Client: The target is a MobA-like NTP transferase domain-containing protein from Anaerocolumna.

Target sequence: MKTVGLIVESEPLLFYKNATVIENFIHILKKAEVNLIVVVLGSHKKQIESLFNNKKVITIYNPGTTGSDLMSNVREGLRKILYIQNGEQKDELPYEALFILPGDRSTVTPSVLVKEQLLMKYCDAKILFPTLQGKKKYPPLIRFNILQDICDYNGGDGLEGALAQFEEETVYMEVCD

Starting antibody Fv: VH: QVQLVQSGAEVKKPGSSVKVSCKASGGTFSDSLYSWVRQAPGQGLEWMGWIIPANSLKNYAQKFQGRVIITADESSNTAYMELNSLKSEDTAVYYCAKPPPRTPGSRRSRPGLASLIWGQGTMVTVSS VL: DIVLTQTPLSLPVSLGDQASISCRSSQSVLHSSRNSYFHWYLQKPGQSPKLLIYKVSNRFSGVPDRFSGSGSGTDFTLKISRVEAEDLGVYFCSQVSRYYTITFGAGTKLELK

Computed backbone of the complex, before any changes:
Amino acid sequence: MKTVGLIVESEPLLFYKNATVIENFIHILKKAEVNLIVVVLGSHKKQIESLFNNKKVITIYNPGTTGSDLMSNVREGLRKILYIQNGEQKDELPYEALFILPGDRSTVTPSVLVKEQLLMKYCDAKILFPTLQGKKKYPPLIRFNILQDICDYNGGDGLEGALAQFEEETVYMEVCD
Amino acid sequence: QVQLVQSGAEVKKPGSSVKVSCKASGGTFSDSLYSWVRQAPGQGLEWMGWIIPANSLKNYAQKFQGRVIITADESSNTAYMELNSLKSEDTAVYYCAKPPPRTPGSRRSRPGLASLIWGQGTMVTVSS
Amino acid sequence: DIVLTQTPLSLPVSLGDQASISCRSSQSVLHSSRNSYFHWYLQKPGQSPKLLIYKVSNRFSGVPDRFSGSGSGTDFTLKISRVEAEDLGVYFCSQVSRYYTITFGAGTKLELK
Repeated sequence: MKTVGLIVESEPLLFYKNATVIENFIHILKKAEVNLIVVVLGSHKKQIESLFNNKKVITIYNPGTTGSDLMSNVREGLRKILYIQNGEQKDELPYEALFILPGDRSTVTPSVLVKEQLLMKYCDAKILFPTLQGKKKYPPLIRFNILQDICDYNGGDGLEGALAQFEEETVYMEVCD
Repeated sequence: QVQLVQSGAEVKKPGSSVKVSCKASGGTFSDSLYSWVRQAPGQGLEWMGWIIPANSLKNYAQKFQGRVIITADESSNTAYMELNSLKSEDTAVYYCAKPPPRTPGSRRSRPGLASLIWGQGTMVTVSS
Repeated sequence: DIVLTQTPLSLPVSLGDQASISCRSSQSVLHSSRNSYFHWYLQKPGQSPKLLIYKVSNRFSGVPDRFSGSGSGTDFTLKISRVEAEDLGVYFCSQVSRYYTITFGAGTKLELK
């Protein structure tokens, strides 16, 4: 399964904490064999970009966002990813699914990400969401064919509302510690 | 052609354990999902759990949680189901089953887990 | 866990009759666009179950068009327009939960009067 990891800076004023979290997420995504990593930054682009001097890591600067920055950053990341997918050579396999990793709420291990990718091969779900003791845990794995619908969502409940549009097409994967 | 060959019938005493094997031939073992289903004499089907051997990803039915252990051995292409603390009500035929190989890129509605290739079944009798 | 309740548990028929089997889920089943993950199987004596209908209404390869499935949400129905001798046996409904767990109904025995 060819996948993308979308890391989203959720609190721009916490630059140094965010940089450490983003570096760790990049490392974990690479260990889970995620094929493309996209990082959306609200501020401090130059300082953070210097930390990610790797191939297959793309940084996006989303300056001047208003209100809730999380959903604006998700939209910009998704627009870039959809542009990349539409511009790919016909002899390249398309990306099939995407992880969304907000910096402030994602608890990731390579093992969980690998398990999400394996289970997604066997189900027709639009979203695969890990759970711990019945509670949702980021990051979910999301099929590419709904990314435009997520991007177009304008509700005040942001990313949670965008994902909730597909609740009846969501499969849960209970994780153990 | 994928075939699933199970271990032979077993007679067990209450309180003991049984481990049923399911050897797969044909297809890819590690990327496949293997389910265990049992059927007591004259009764319906009970799903026990499944495993994907590639990362030992498992899911168990709540009824069997704590008593069932589903494992896989990639070197022998064999899935296993172990049921502990046997009771007389555990007397049943135990089946392994898997979906057929998927066709990449197909746009047709697919059966997924609905379409199963079944092993021949293993009768486990629990009596004192 | 989701519970599937089949009715009736026994369905005596004459050949050529219509037959209808109901299955009710305790919770909404997993849905993918236009299909719930709800399935029907036939088990003949001494055989493993055979898939008849998958994702509510899709006939599996080789299943005659006298079999049809319908339903949504929690209520699902299997119909046989004209029962033939080869249709006798035990019918099971099945579903896949949002946690990708599987449940079967208790079965409906289709038998001659």

Consultant: All structures and binding effects discussed here are computed predictions, and none is a laboratory measurement.

Client: With each chain numbered sequentially, the first mutant combines VH R102L in CDR-H3 with VL Y99K and Y100R in CDR-L3. Is that likely to reinforce the interaction?

Consultant: No, it is likely to undermine it severely. In the starting design, VH R102 lies against target K121 and hydrogen bonds to its backbone. VL Y99 rests on target Y172, while VL Y100 sits among target L119, Y122, C123 and V171. The mutant has no reliable modelled placement. Putting positive charges against that largely nonpolar surface is plausibly costly, but the blame can't be assigned to one swap.

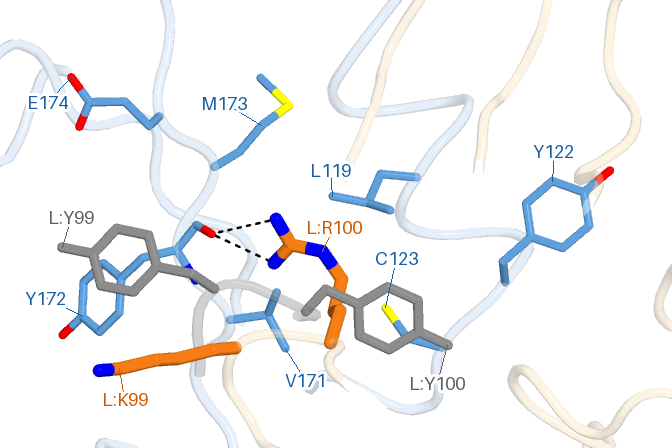
VL Y99K and Y100R, with old side chains in gray, new ones in orange, and target residues including L119, Y122, V171 and Y172 in blue. Here and below, any dashes link polar atoms that lie close in one sampled model; the text counts only contacts that most of the models share.

Client: How is binding affected by VL Y99G alone?

Consultant: Very negatively, the model predicts. Glycine removes the ring that covers target Y172, and the binder no longer settles into a convincing position. Both the lost aromatic contact and a more flexible CDR-L3 could contribute.

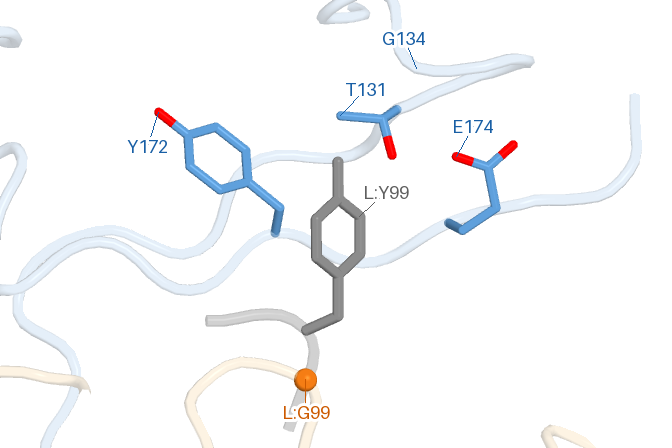
VL Y99G with target T131, G134, Y172 and E174.

Client: Does the VH L57A mutant, in CDR-H2, still hold onto the target as well?

Consultant: No, it is predicted to hold on far less well. VH L57 lies against target K115 and M173, and with alanine there the docking becomes uncertain. Leucine suits both methionine and the hydrocarbon stem of lysine, and alanine is probably too short to reach them.

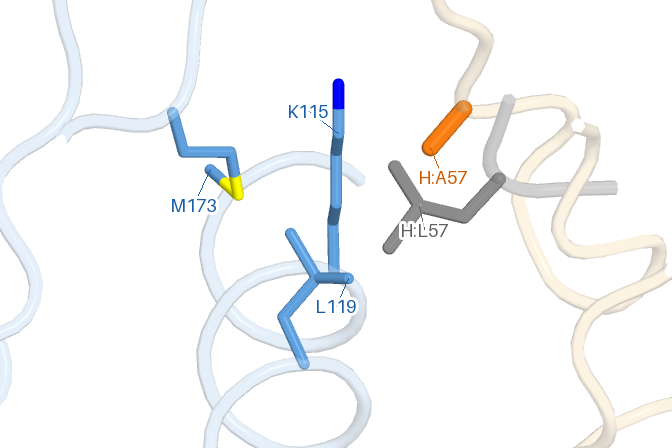
VH L57A with target K115, L119 and M173.

Client: Does VL R98F, in CDR-L3, improve binding?

Consultant: No, it is predicted to be roughly neutral. VL R98 forms a salt bridge with target E167 and hydrogen bonds to its backbone. Phenylalanine gives those up but keeps the contact with target E168 and Y172, including a backbone-to-backbone hydrogen bond with Y172. That suggests the charge is dispensable here if the packing and main-chain pairing survive. The starting design remains the running best.

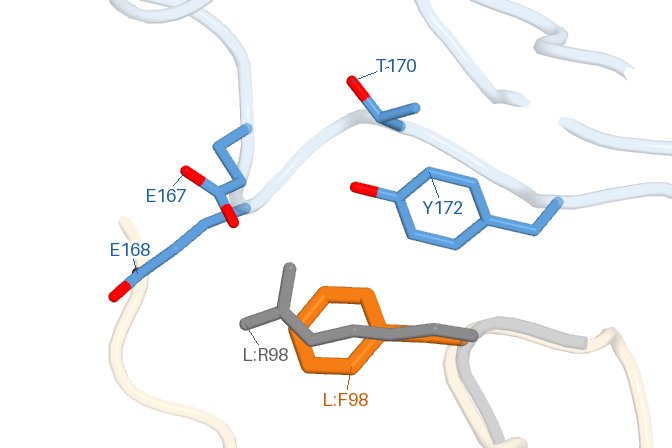
VL R98F with target E167, E168, T170 and Y172.

Client: Is the interaction likely to be reinforced by VH S32R in CDR-H1, VL Y37T in CDR-L1 and VL Y100K together?

Consultant: No, it is likely to be greatly weakened. Before the swaps, the backbone of VH S32 hydrogen bonds to target Y122, VL Y37 bonds to the backbone of target D124, and VL Y100 occupies the patch around target L119 and V171. Afterwards there is no dependable complex to inspect. A charge at VL 100 is again a suspect, though the other swaps could matter as much.

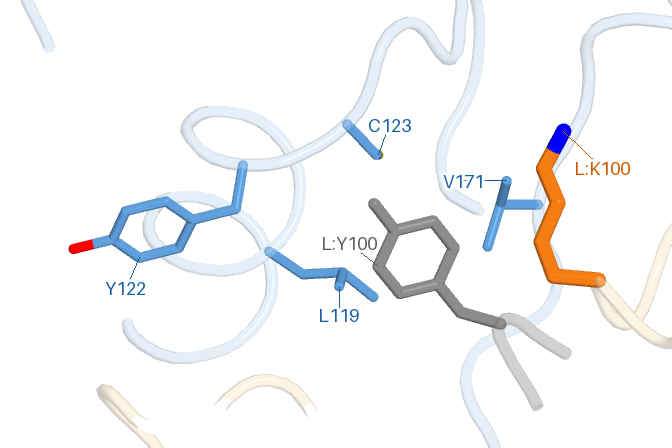
VL Y100K with target L119, Y122, C123 and V171.

Client: How is binding affected by VH S109P, in CDR-H3?

Consultant: Positively, according to the prediction, so this becomes the running best. The serine has no lasting contact with the target, and the proline only grazes target D124. Elsewhere, VH L57 gains contact with target L119, VH L113 with target Y122, and VL Y37 with target C123, while VL Y100 loses its hydrogen bond to the backbone of target Y122. Proline restricts the backbone, so it may favor a loop shape that seats the rest of the interface better.

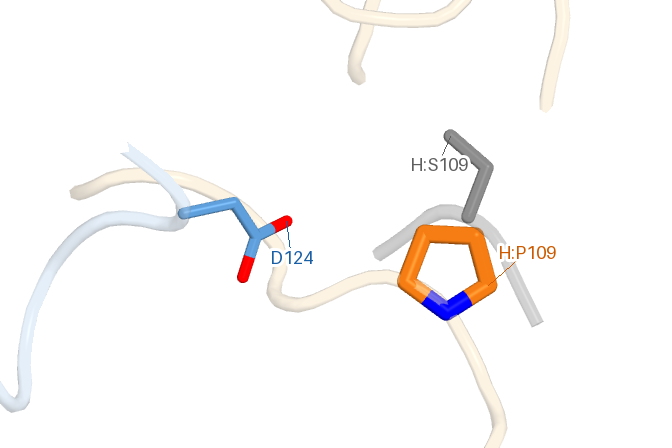
VH S109P with target D124.

Client: With that proline kept, does the VL R98M mutant hold on as well as before?

Consultant: No, its predicted hold is much weaker. In the running best, VL R98 forms salt bridges with target E167 and E168 and lies against target V171 and Y172. With methionine, no trustworthy arrangement emerges. Lost charge is an incomplete explanation, since phenylalanine is tolerated in the starting design. Perhaps the site prefers a flat group, which arginine and phenylalanine both offer, or perhaps the charge matters more once the proline is present.

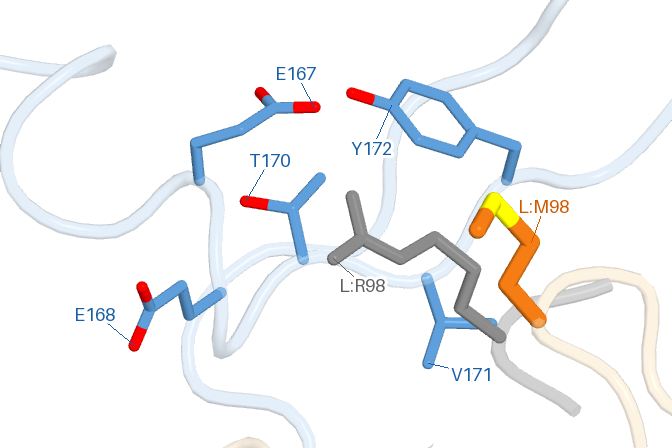
VL R98M with target E167, E168, V171 and Y172.

Client: Does VL Y100F improve binding?

Consultant: Yes, predicted binding improves greatly, and the swap joins VH S109P in the running best. The tyrosine touches target L119, C123 and V171 and at this stage hydrogen bonds to the backbone of L119. Phenylalanine loses that bond, keeps the packing and also reaches target L128. Only the hydroxyl differs, so the likely reading is that this nonpolar pocket fits a plain ring better. A buried hydrogen bond doesn't always repay the cost of taking a hydroxyl out of water.

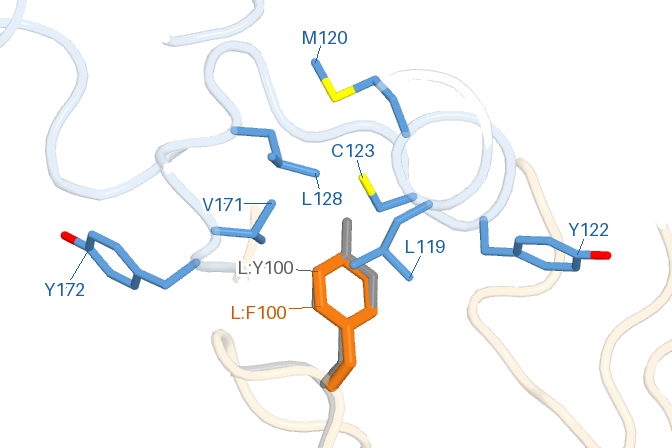
VL Y100F with target residues including L119, C123, L128 and V171.

Client: Is VL H31N, in CDR-L1, likely to reinforce the interaction?

Consultant: No, it likely leaves it as is. The histidine only brushes target A125, E168, E169 and V171, and asparagine keeps just a light touch on E168. VL R98 also loses contact with target V171. These contacts appear to contribute little, and the running best stands.

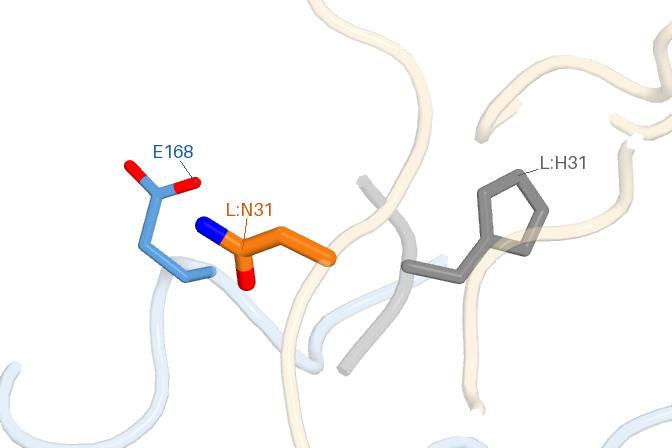
VL H31N with target E168, the old binder overlaid on the new pose.

Client: How is binding affected by VL S33I, in the same loop?

Consultant: It isn't, really, in the model, so the swap is not kept. The serine's backbone hydrogen bonds to target E169, whereas isoleucine makes no persistent contact. Meanwhile VL H31 gains a hydrogen bond to the backbone of target E168 and leans on E169, which may offset the loss.

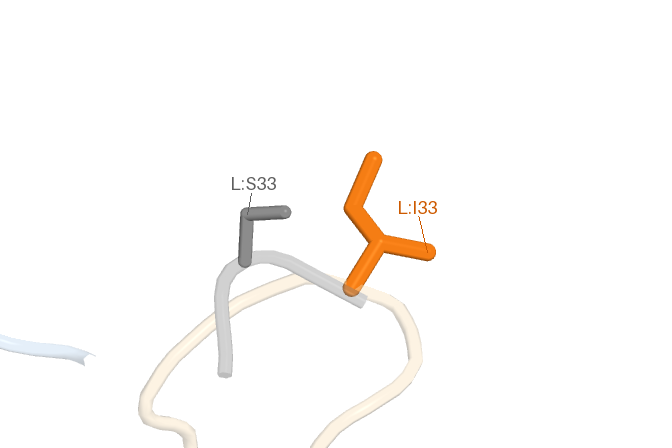
VL S33I, the old binder overlaid on the new pose, with no target residue near enough to draw.

Client: If VL Y99G is made in the current running best, does that mutant hold on as well?

Consultant: No, it is expected to hold on far less well. The contact with target Y172 goes, and glycine offers no stable replacement. VL R98 also loses its hydrogen bond to the backbone of target E167 and its contact with V171, and VH N55 comes away from target K115. VL F100 gains contact with target M173, evidently too little to compensate. The tyrosine seems to help position the wider interface.

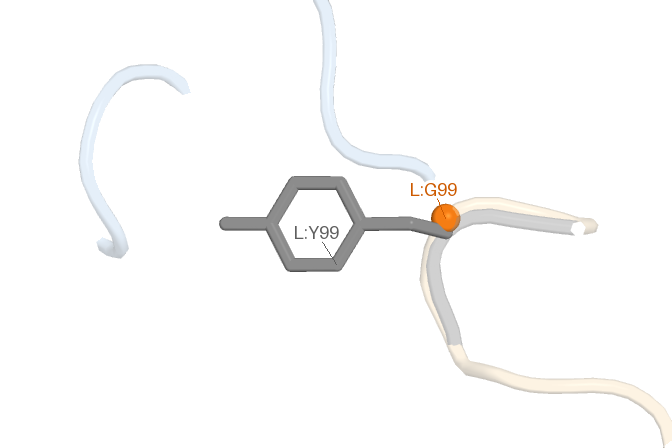
VL Y99G, the old binder overlaid on the new pose, with no target residue within drawing distance.

Client: Does VH R110T, in CDR-H3, improve binding?

Consultant: No, the computed effect is about neutral, and the running best is unchanged. The arginine forms a salt bridge with target D124 and hydrogen bonds to the backbone of K121, but it also sits near the positive target R143. Threonine instead rests on target C123 and bonds through its own backbone to D124. The new contacts and the relief from repulsion may balance what is lost.

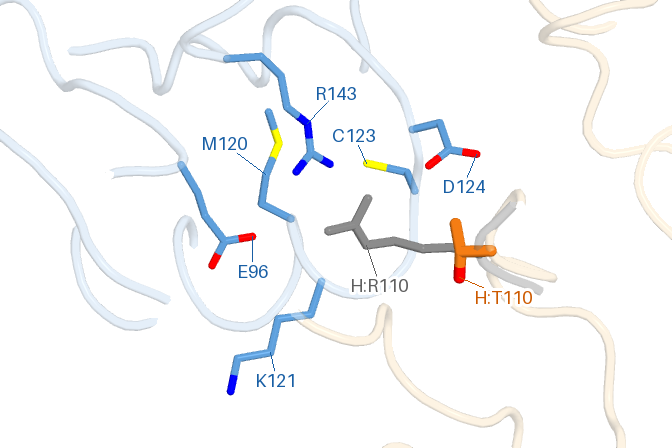
VH R110T with target residues including K121, C123, D124 and R143.

Client: Is the interaction likely to be reinforced by combining VH P100K, in CDR-H3, with VH R110T and VL H31N?

Consultant: Yes, likely reinforced, and all three swaps enter the running best. VH P100 has no regular target contact, and the lysine only skims target Y122. VH T110 trades the arginine's salt bridge for packing against target C123 and D124 and a backbone hydrogen bond to D124. VL N31 sits against target E168, which the histidine merely brushes.

Elsewhere, VH D31 gains contact with target L118, and VH R102 gains a salt bridge to target D124 and a backbone-to-backbone bond with K121. VH R110T and VL H31N are each neutral alone, but VH P100K never appears alone, so the gain could come from the lysine or from the combination. One possibility is that CDR-H3 adjusts to let VH R102 take over the vacated salt bridge.

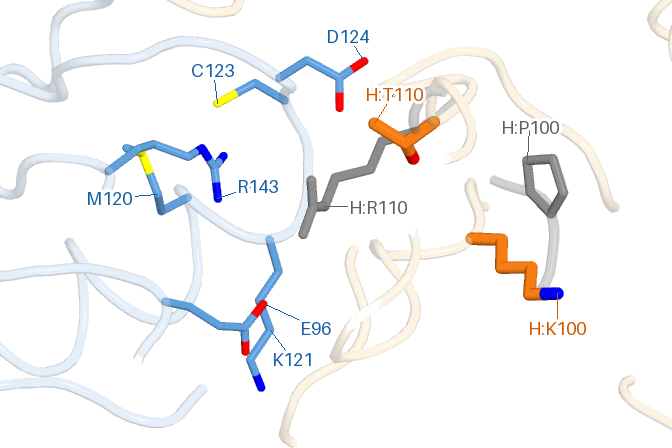
VH R110T and P100K with target residues including K121, C123, D124 and R143.

Client: How is binding affected by VH L113W, also in CDR-H3?

Consultant: Negatively, the model predicts. The leucine rests on target Y122. Tryptophan keeps that contact, reaches target L119 and adds a hydrogen bond to the backbone of Y122, while VH D31 loses touch with target L118. The contacts don't readily explain the decline, though the larger ring may crowd its neighbors. The leucine stays.

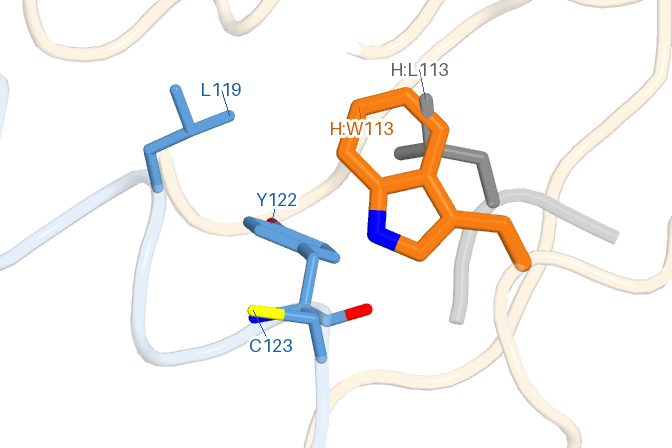
VH L113W with target L119, Y122 and C123.

Client: Which design is best overall?

Consultant: The one carrying VH P100K, S109P and R110T with VL H31N and Y100F. It is predicted to bind far better than the starting design, and its interface is modelled with confidence.

Final design: VH: QVQLVQSGAEVKKPGSSVKVSCKASGGTFSDSLYSWVRQAPGQGLEWMGWIIPANSLKNYAQKFQGRVIITADESSNTAYMELNSLKSEDTAVYYCAKPKPRTPGSRRPTPGLASLIWGQGTMVTVSS VL: DIVLTQTPLSLPVSLGDQASISCRSSQSVLNSSRNSYFHWYLQKPGQSPKLLIYKVSNRFSGVPDRFSGSGSGTDFTLKISRVEAEDLGVYFCSQVSRYFTITFGAGTKLELK

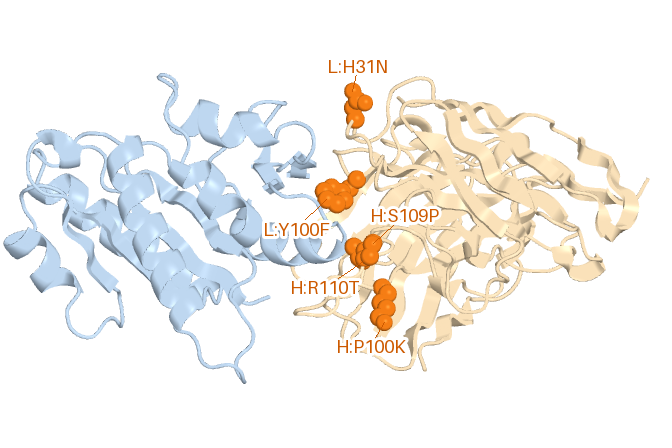
The whole final complex, with the target in pale blue, the binder in pale orange and side chains that differ from the start as orange spheres.

Client: What does this target want from a binder?

Consultant: The predictions favor well-fitted nonpolar side chains at the center: phenylalanine at VL 100 against target L119, C123, L128 and V171, tyrosine at VL 99 on target Y172, and leucine at VH 57 across target K115, L119 and M173. Target Y122 is surrounded by VH L33, P99, P101 and L113, with leucine preferred over tryptophan at VH 113. VL 98 pairs with the backbone of target Y172 and suits arginine or, at least in the starting design, phenylalanine.

Around that center, the favored design meets target D124 with salt bridges from VH R102 and VL K55 and hydrogen bonds from VL Y37 and VH T110. Proline is favored at VH 109, probably for loop shape, while VH K100, VH T110 and VL N31 are supported as an improvement only together.

The predictions argue against stripping down VL 99 or VH 57, against methionine at VL 98 and, less certainly because the evidence comes from combined swaps, against a positive charge at VL 100. They favor a close nonpolar fit over an extra hydrogen bond or added bulk.